# Mutating a minibinder against a bacterial N-acetyltransferase

Target, 2,3,4,5-tetrahydropyridine-2,6-dicarboxylate N-acetyltransferase: MIINFMDKKPTVQEDVYISGTSVIIGDVTLKRNTNVWFGAVLRGDVASIIIGENTNVQENAIIHVDENEHVEVGEGCTIGHGAIIHGCKIGNNTLIGMGAIILNGAQIGNNTIVGAGSLVTQNKKFEDGVLILGNPAKVVRNLTEEEIKNNKKSCLGYIELSKKIKE

Starting binder, 81 residues: GEREELERRHREYAARIAPDDPELRRQLDEVLDRAVEAGLPLELFEADFYSLAIQAETEEFRPQAARAGRVLVERIERFLQ

Folding the sequences together gives this model.
Amino acid sequence: MIINFMDKKPTVQEDVYISGTSVIIGDVTLKRNTNVWFGAVLRGDVASIIIGENTNVQENAIIHVDENEHVEVGEGCTIGHGAIIHGCKIGNNTLIGMGAIILNGAQIGNNTIVGAGSLVTQNKKFEDGVLILGNPAKVVRNLTEEEIKNNKKSCLGYIELSKKIKE
Amino acid sequence: GEREELERRHREYAARIAPDDPELRRQLDEVLDRAVEAGLPLELFEADFYSLAIQAETEEFRPQAARAGRVLVERIERFLQ
């Protein structure tokens, strides 16, 4: 379901999948091949949300903003089941684990994994290529090249599934 | 084929999620059996299985990964109903 908020309306590029039970509100840009799954809510009311190409936003994920706290998610990302993405920036080819919470002003790098159930507190900034776990979250180690490649494989799998489900 | 490889990867991840928790391992394997029988697309859960397997390798965070693994079992069961 796509909803305008005041003078703000979502921008949906080509080949985007949006589940019938998801809600996209206001200043939200969904770039090419993004796929938004069951029950997800993206609300760009007081600031903007940009979801980069090929990114999947899984079931019941919530993406919201605050004044001057925009959300930017890079290309080829996975936003896991029930994650809360709030006023933060996420790089490319990054996996946000199920139930993770990312708070205002946080910056997650490229080629990264934030583990399931982790809490990334306000204004935390992390480098590229790391494994981030815990509540509060911390860098545990660097990801291997194989792990970084597996992020991409998973993301591509969601794109292919989204095209099959539309048929 | 591709379906068999996808299932194999999920079985491998399940083993890594619960390396010392036989009950969770059994629950993961059972829900995967049921998902395969029902024709549920495993792609829906691959990121969960994969990332939890990685999280569980870090001993400090293994209990939290096991907890999330039990939530994952419940989520798949809901899809099967």

The site spans the target's strands and loops, including Leu95, Met98 and Leu133, and a helix carrying Glu147 to Leu161. The binder meets it mainly with helices 3 and 4. All structures and binding outcomes here come from computation, not experiment. Each mutant is built on and compared with the baseline, the best design so far.

## 1. Asp48Met + Gln55Phe

Predicted affinity decreases sharply, and the binder has no reliable modelled position. In the baseline, Asp48 on helix 3 hydrogen-bonds to target His81, and Gln55 to the backbone of target Ala116. Hydrophobic replacements cannot supply these side-chain bonds, which may explain the loss.

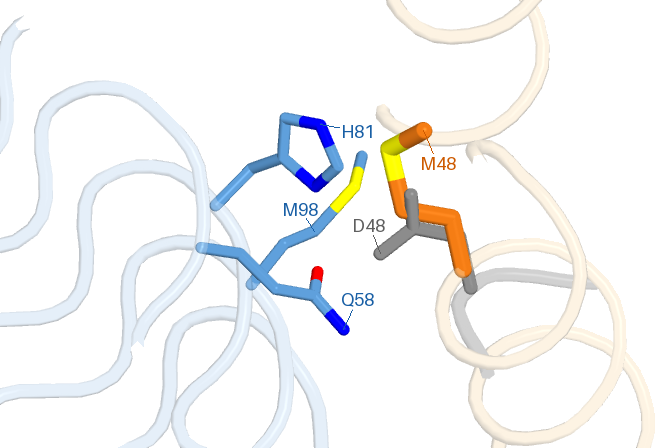
Binder Asp48Met near target Gln58, His81 and Met98, with the old side chain gray, the new one orange and target residues blue. In every panel, a dashed line is a polar contact in that particular model; some don't hold up in repeat predictions, and the text doesn't count them.

## 2. Glu43Trp + Gln55Leu + Glu57Asp

This mutant is far inferior by the score. Its placement is too uncertain to assign contacts. Leucine lacks the hydrogen-bonding amide of Gln55, shortening Glu57 may break its salt bridge to target Arg141, and tryptophan adds bulk beside the target helix.

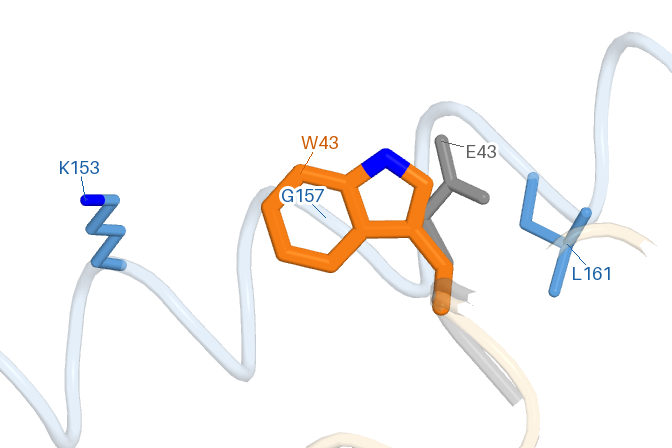
Binder Glu43Trp near target Lys153, Gly157 and Leu161.

## 3. Glu43Val + Gln64Asp

Predicted affinity is essentially unchanged, so the baseline stays. Val43 rests against target Gly157 and Leu161, improving on the glutamate's marginal contact. Asp64 on helix 4 loses an already faint contact, and Asp48 leaves target Met98. These small changes may cancel.

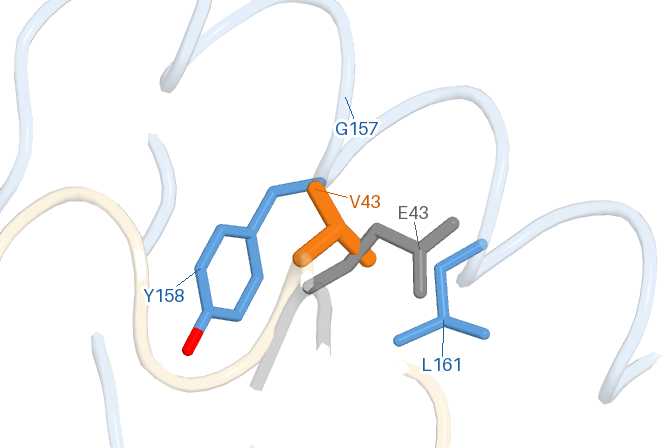
Binder Glu43Val near target Gly157, Tyr158 and Leu161.

## 4. Leu52Ala + Phe61Tyr

The pair is predicted to diminish binding. Ala52 gives up leucine's light contact with target Met98 and Ala116. On helix 4, Tyr61 keeps the phenylalanine's packing against target Leu133, Gly134 and Val140 but loses Lys138. Its hydroxyl may suit this largely nonpolar patch poorly.

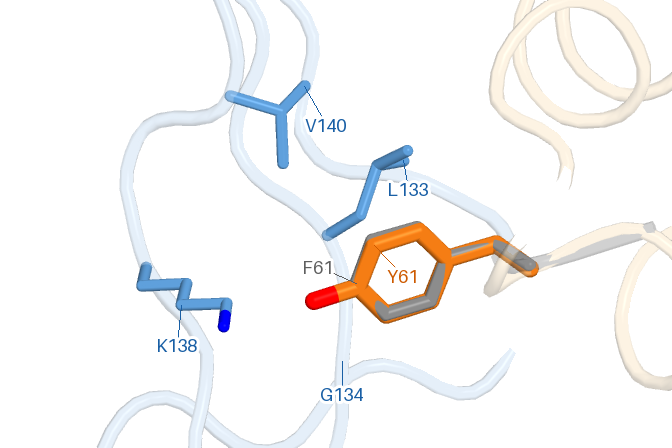
Binder Phe61Tyr near target Leu133, Gly134, Lys138 and Val140.

## 5. Glu43Arg + Asp48His + Gln64Glu

The score holds about level, leaving the baseline in place. His48 preserves the hydrogen bond to target His81 and adds one to target Gln58, while Glu64 reaches target Gly117. Arg43 remains as peripheral as the glutamate, suggesting that charge matters little there.

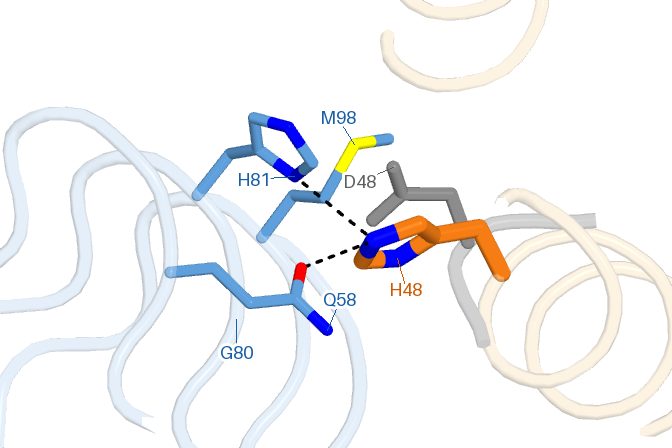
Binder Asp48His near target Gln58, Gly80, His81 and Met98.

## 6. Glu43Phe + Asp48Pro + Arg75Ser

Here predicted affinity decreases steeply. Phe43 gains packing against target Ser154 and Gly157, but Pro48 loses the bond to target His81 and may distort helix 3. Ser75 on helix 4 is too short to keep arginine's contact with that histidine or its salt bridge to target Glu59.

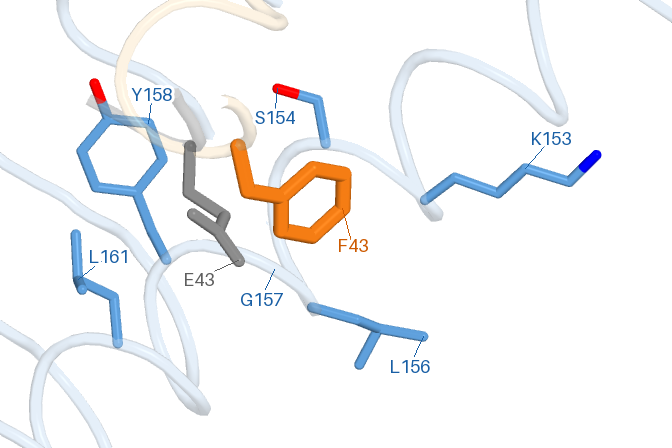
Binder Glu43Phe near target Ser154, Gly157 and Leu161.

## 7. Ala47Ser + Tyr50Asn

Predicted binding hardly moves, and neither mutation is kept. Asn50 surrenders tyrosine's packing against target Leu95 and Ile113 and its bond to the backbone of target Glu147. A new hydrogen bond from Ser47 to target Gln58 may compensate.

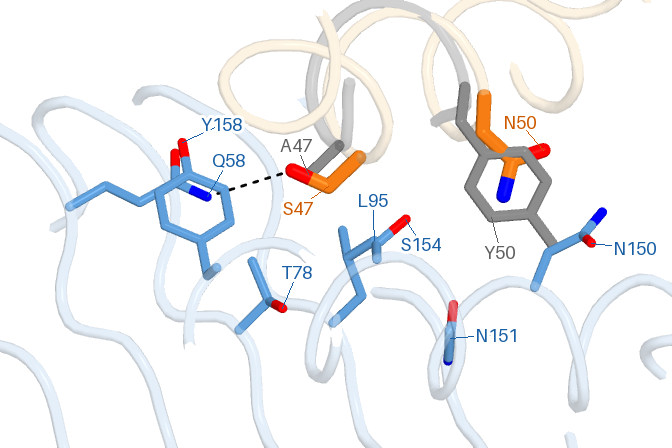
Binder Tyr50Asn and Ala47Ser near target Gln58, Leu95 and Asn150.

## 8. Gln55Asp + Glu60Asp

By the score, this pair is greatly inferior. Asp55 retains glutamine's contacts but brings a charge against target Gly115 and Leu133, where shedding water could be costly. The shorter Asp60 loses its salt bridge to target Lys138, and the bridge from Glu57 to target Arg141 also disappears.

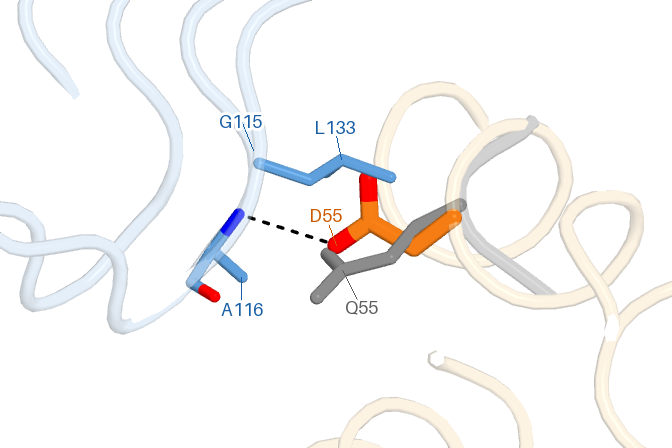
Binder Gln55Asp near target Gly115, Ala116 and Leu133.

## 9. Leu52Gln + Phe79Leu

Predicted affinity decreases. Gln52 only grazes target Met98 and no longer reaches Ala116, while Leu79 loses a faint contact with target Glu59. Binder Arg9 also approaches the like-charged target Lys153. These minor changes give no clear explanation.

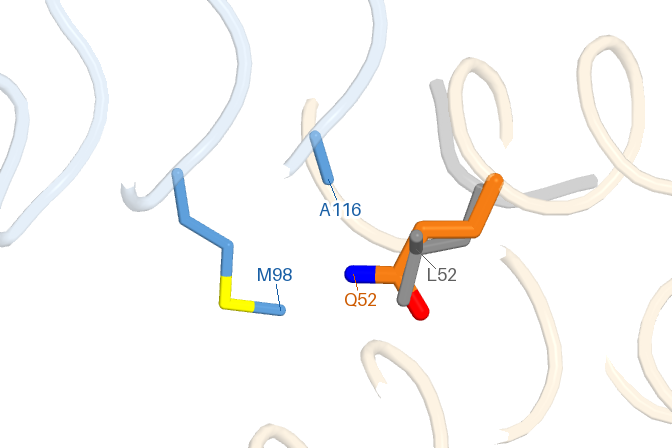
Binder Leu52Gln near target Met98 and Ala116.

## 10. Glu46Ile + Leu72Tyr

These mutations are predicted to diminish binding substantially. Ile46, like the glutamate, just brushes target Ser154, and Tyr72 increases contact with target Met98. However, Ser51, Gln55 and Glu57 lose contacts with target Leu95, Gly115 and Arg141, respectively. The larger ring may shift how helix 3 sits.

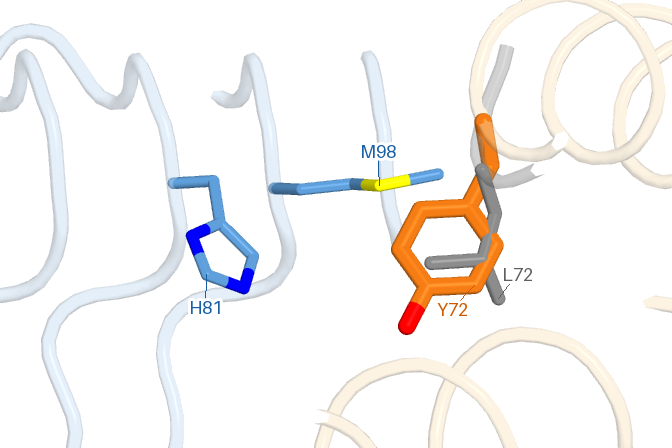
Binder Leu72Tyr near target His81 and Met98.

## 11. Leu44Trp + Asp48Gln + Leu52Tyr

A large decrease in predicted affinity follows. Trp44 keeps leucine's contacts and adds target Phe38, Gln48 bonds to target Gln58 as well as His81, and Tyr52 lies against target Met98 and Ala116. The contacts do not explain the result, though two added rings could strain helix 3.

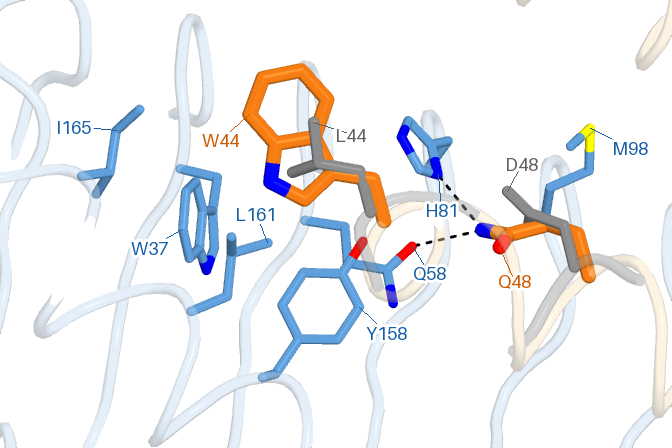
Binder Leu44Trp and Asp48Gln near target Trp37, Gln58, His81 and Leu161.

## 12. Tyr50Phe + Thr58Glu

Predicted affinity increases, and this mutant becomes the baseline. Phe50 loses the hydroxyl's bond to target Glu147 but packs against it and Asn151, while retaining Leu95, Ile113 and Asn150. In the loop after helix 3, binder Glu58 adds contact with target Val140 and takes over the Arg141 salt bridge from Glu57. Either mutation could account for the gain. Binder Arg9 now lies near target Lys153.

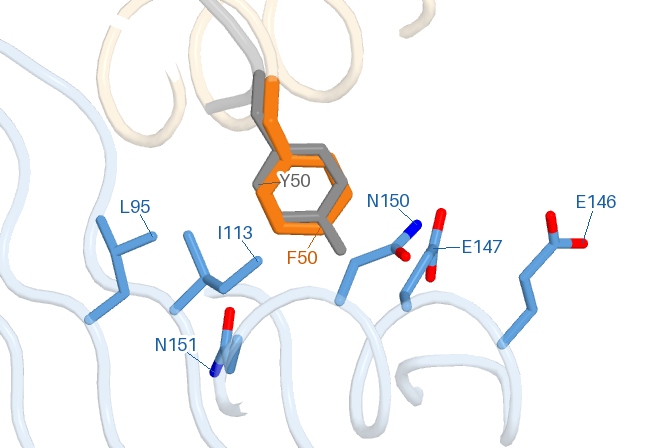
Binder Tyr50Phe near target Leu95, Ile113, Glu147, Asn150 and Asn151.

## 13. Asp48Lys + Phe61Glu

The score marks this mutant as far inferior. Lys48 loses the bond to target His81. Glu61 keeps only target Leu133 of the ring's partners, and Glu60 loses its bridge to target Lys138. A carboxylate is probably a poor cover for this nonpolar surface.

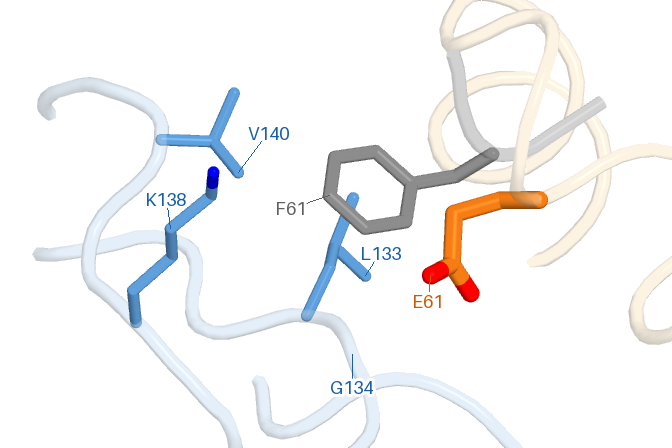
Binder Phe61Glu near target Leu133, Gly134, Lys138 and Val140.

## 14. Glu43Gln + Ser51Thr + Phe79His

The combination is predicted to boost binding, and all three mutations carry forward. Thr51, with its extra methyl, rests against target Gly115, whereas serine touched Leu95. Nearby, Ala47 gains target Leu95, and Ile54 trades target Leu131 for Ile113. His79 hydrogen-bonds to target Glu59, which phenylalanine could not do, while Gln43 keeps the contact with target Gly157. The gain plausibly comes from position 51, position 79 or both.

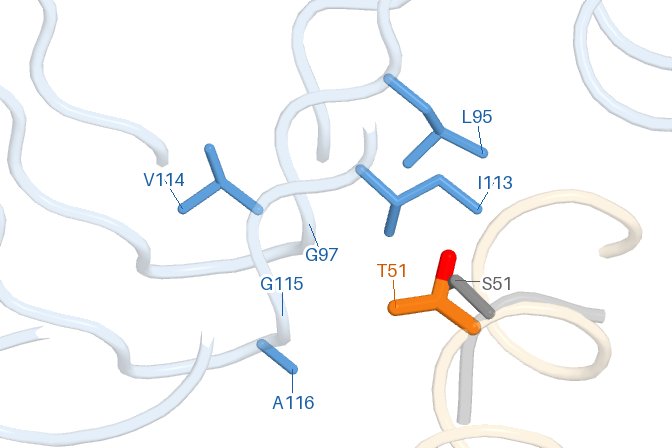
Binder Ser51Thr near target Leu95, Ile113 and Gly115.

## 15. Leu44Ile + Glu58Leu

Predicted affinity decreases markedly. The β-branched Ile44 keeps its backbone bond to target Tyr158 but no longer packs against it. Binder Leu58 retains target Val140 while losing Leu133 and the Arg141 salt bridge, suggesting that a hydrophobic group cannot replace the acid here.

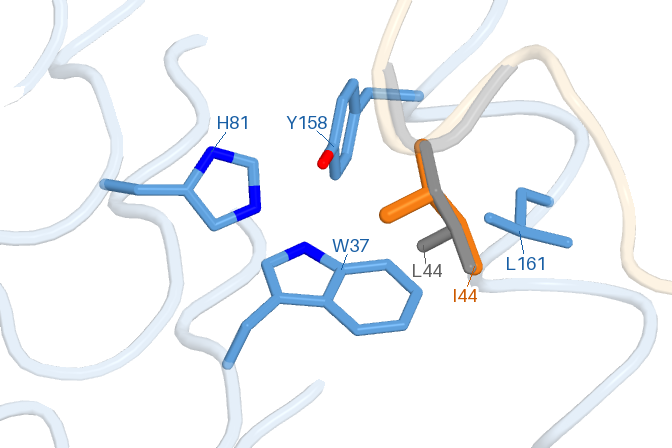
Binder Leu44Ile near target Trp37, His81, Tyr158 and Leu161.

## 16. Gln43Asn + Gln55Asp

This pair is predicted to diminish binding greatly. The shorter Asn43 only skims target Gly157, and packing rearranges along helix 3, with Leu44 loosening from target Tyr158. Asp55 again preserves glutamine's contacts. Its presence in both this mutant and mutant 8 points to an unfavorable charge, although it is never tested alone.

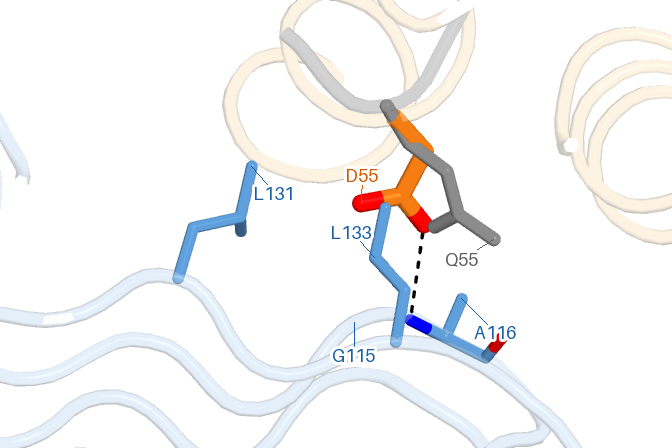
Binder Gln55Asp near target Gly115, Ala116, Leu131 and Leu133.

## 17. Arg9Leu + Ala68Met

The mutant is superior by the score, and both mutations are kept. Leu9 on helix 1 removes a positive charge near target Lys153. Met68 on helix 4 extends across target Met98, Ala116 and Gly117, a surface alanine scarcely reached. Glu46 gains hydrogen bonds to target Asn150 and Ser154, and Gln64 to the backbone of target Gly117, although Leu44 and Ala47 lose some packing. Reduced repulsion and better filling may both contribute.

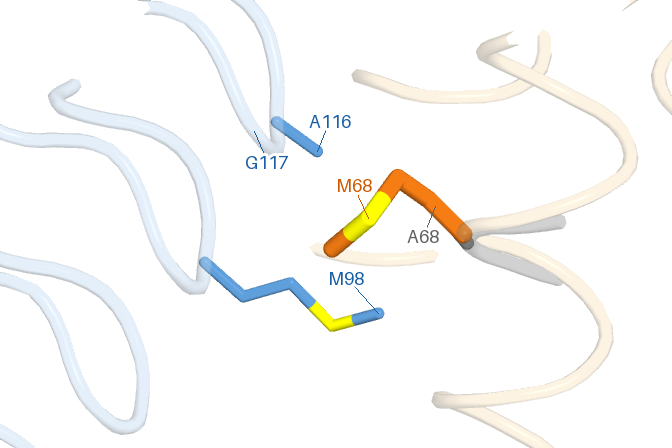
Binder Ala68Met near target Met98, Ala116 and Gly117.

## Final design

Mutant 17 is the best overall: GEREELERLHREYAARIAPDDPELRRQLDEVLDRAVEAGLPLQLFEADFFTLAIQAEEEEFRPQAARMGRVLVERIERHLQ

It carries Arg9Leu + Glu43Gln + Tyr50Phe + Ser51Thr + Thr58Glu + Ala68Met + Phe79His. Its interface is modelled with confidence, and it is far superior to the start by the score.

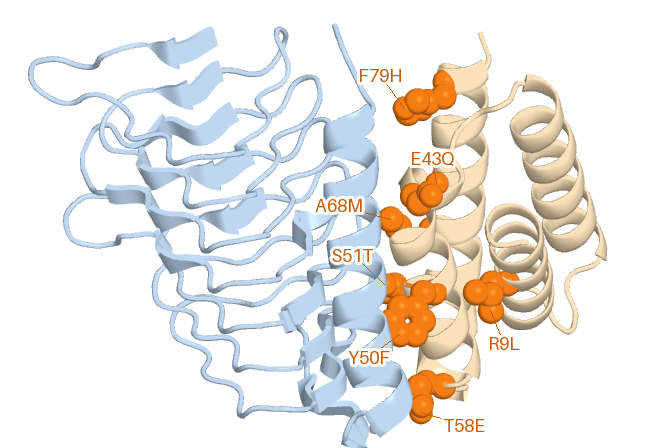
The final complex, with the target pale blue, the binder pale orange and side chains that differ from the start as orange spheres.

## What the predictions favor

Because mutations are tested in groups, each preference is an inference. The predictions favor nonpolar packing from binder Leu44 on target Leu161, Phe50 and Ile54 around target Ile113, Phe61 on target Leu133 and Val140, and Met68 on target Met98. A small threonine at binder position 51 suits target Gly115.

The favored polar contacts join binder Gln55 to the backbone of target Ala116, Asp48 to target His81, and His79 to target Glu59. Glutamates at binder positions 58 and 60 pair with target Arg141 and Lys138. Histidine appears tolerable at binder position 48, and position 43 accepts varied side chains.

The predictions argue against replacing binder Leu44, Leu52, Gln55 or Phe61 with the residues tried, shortening Glu60, or placing a positive charge near target Lys153. They also counsel caution with large rings at binder positions 44, 52 and 72, where added contacts accompany much weaker predicted binding.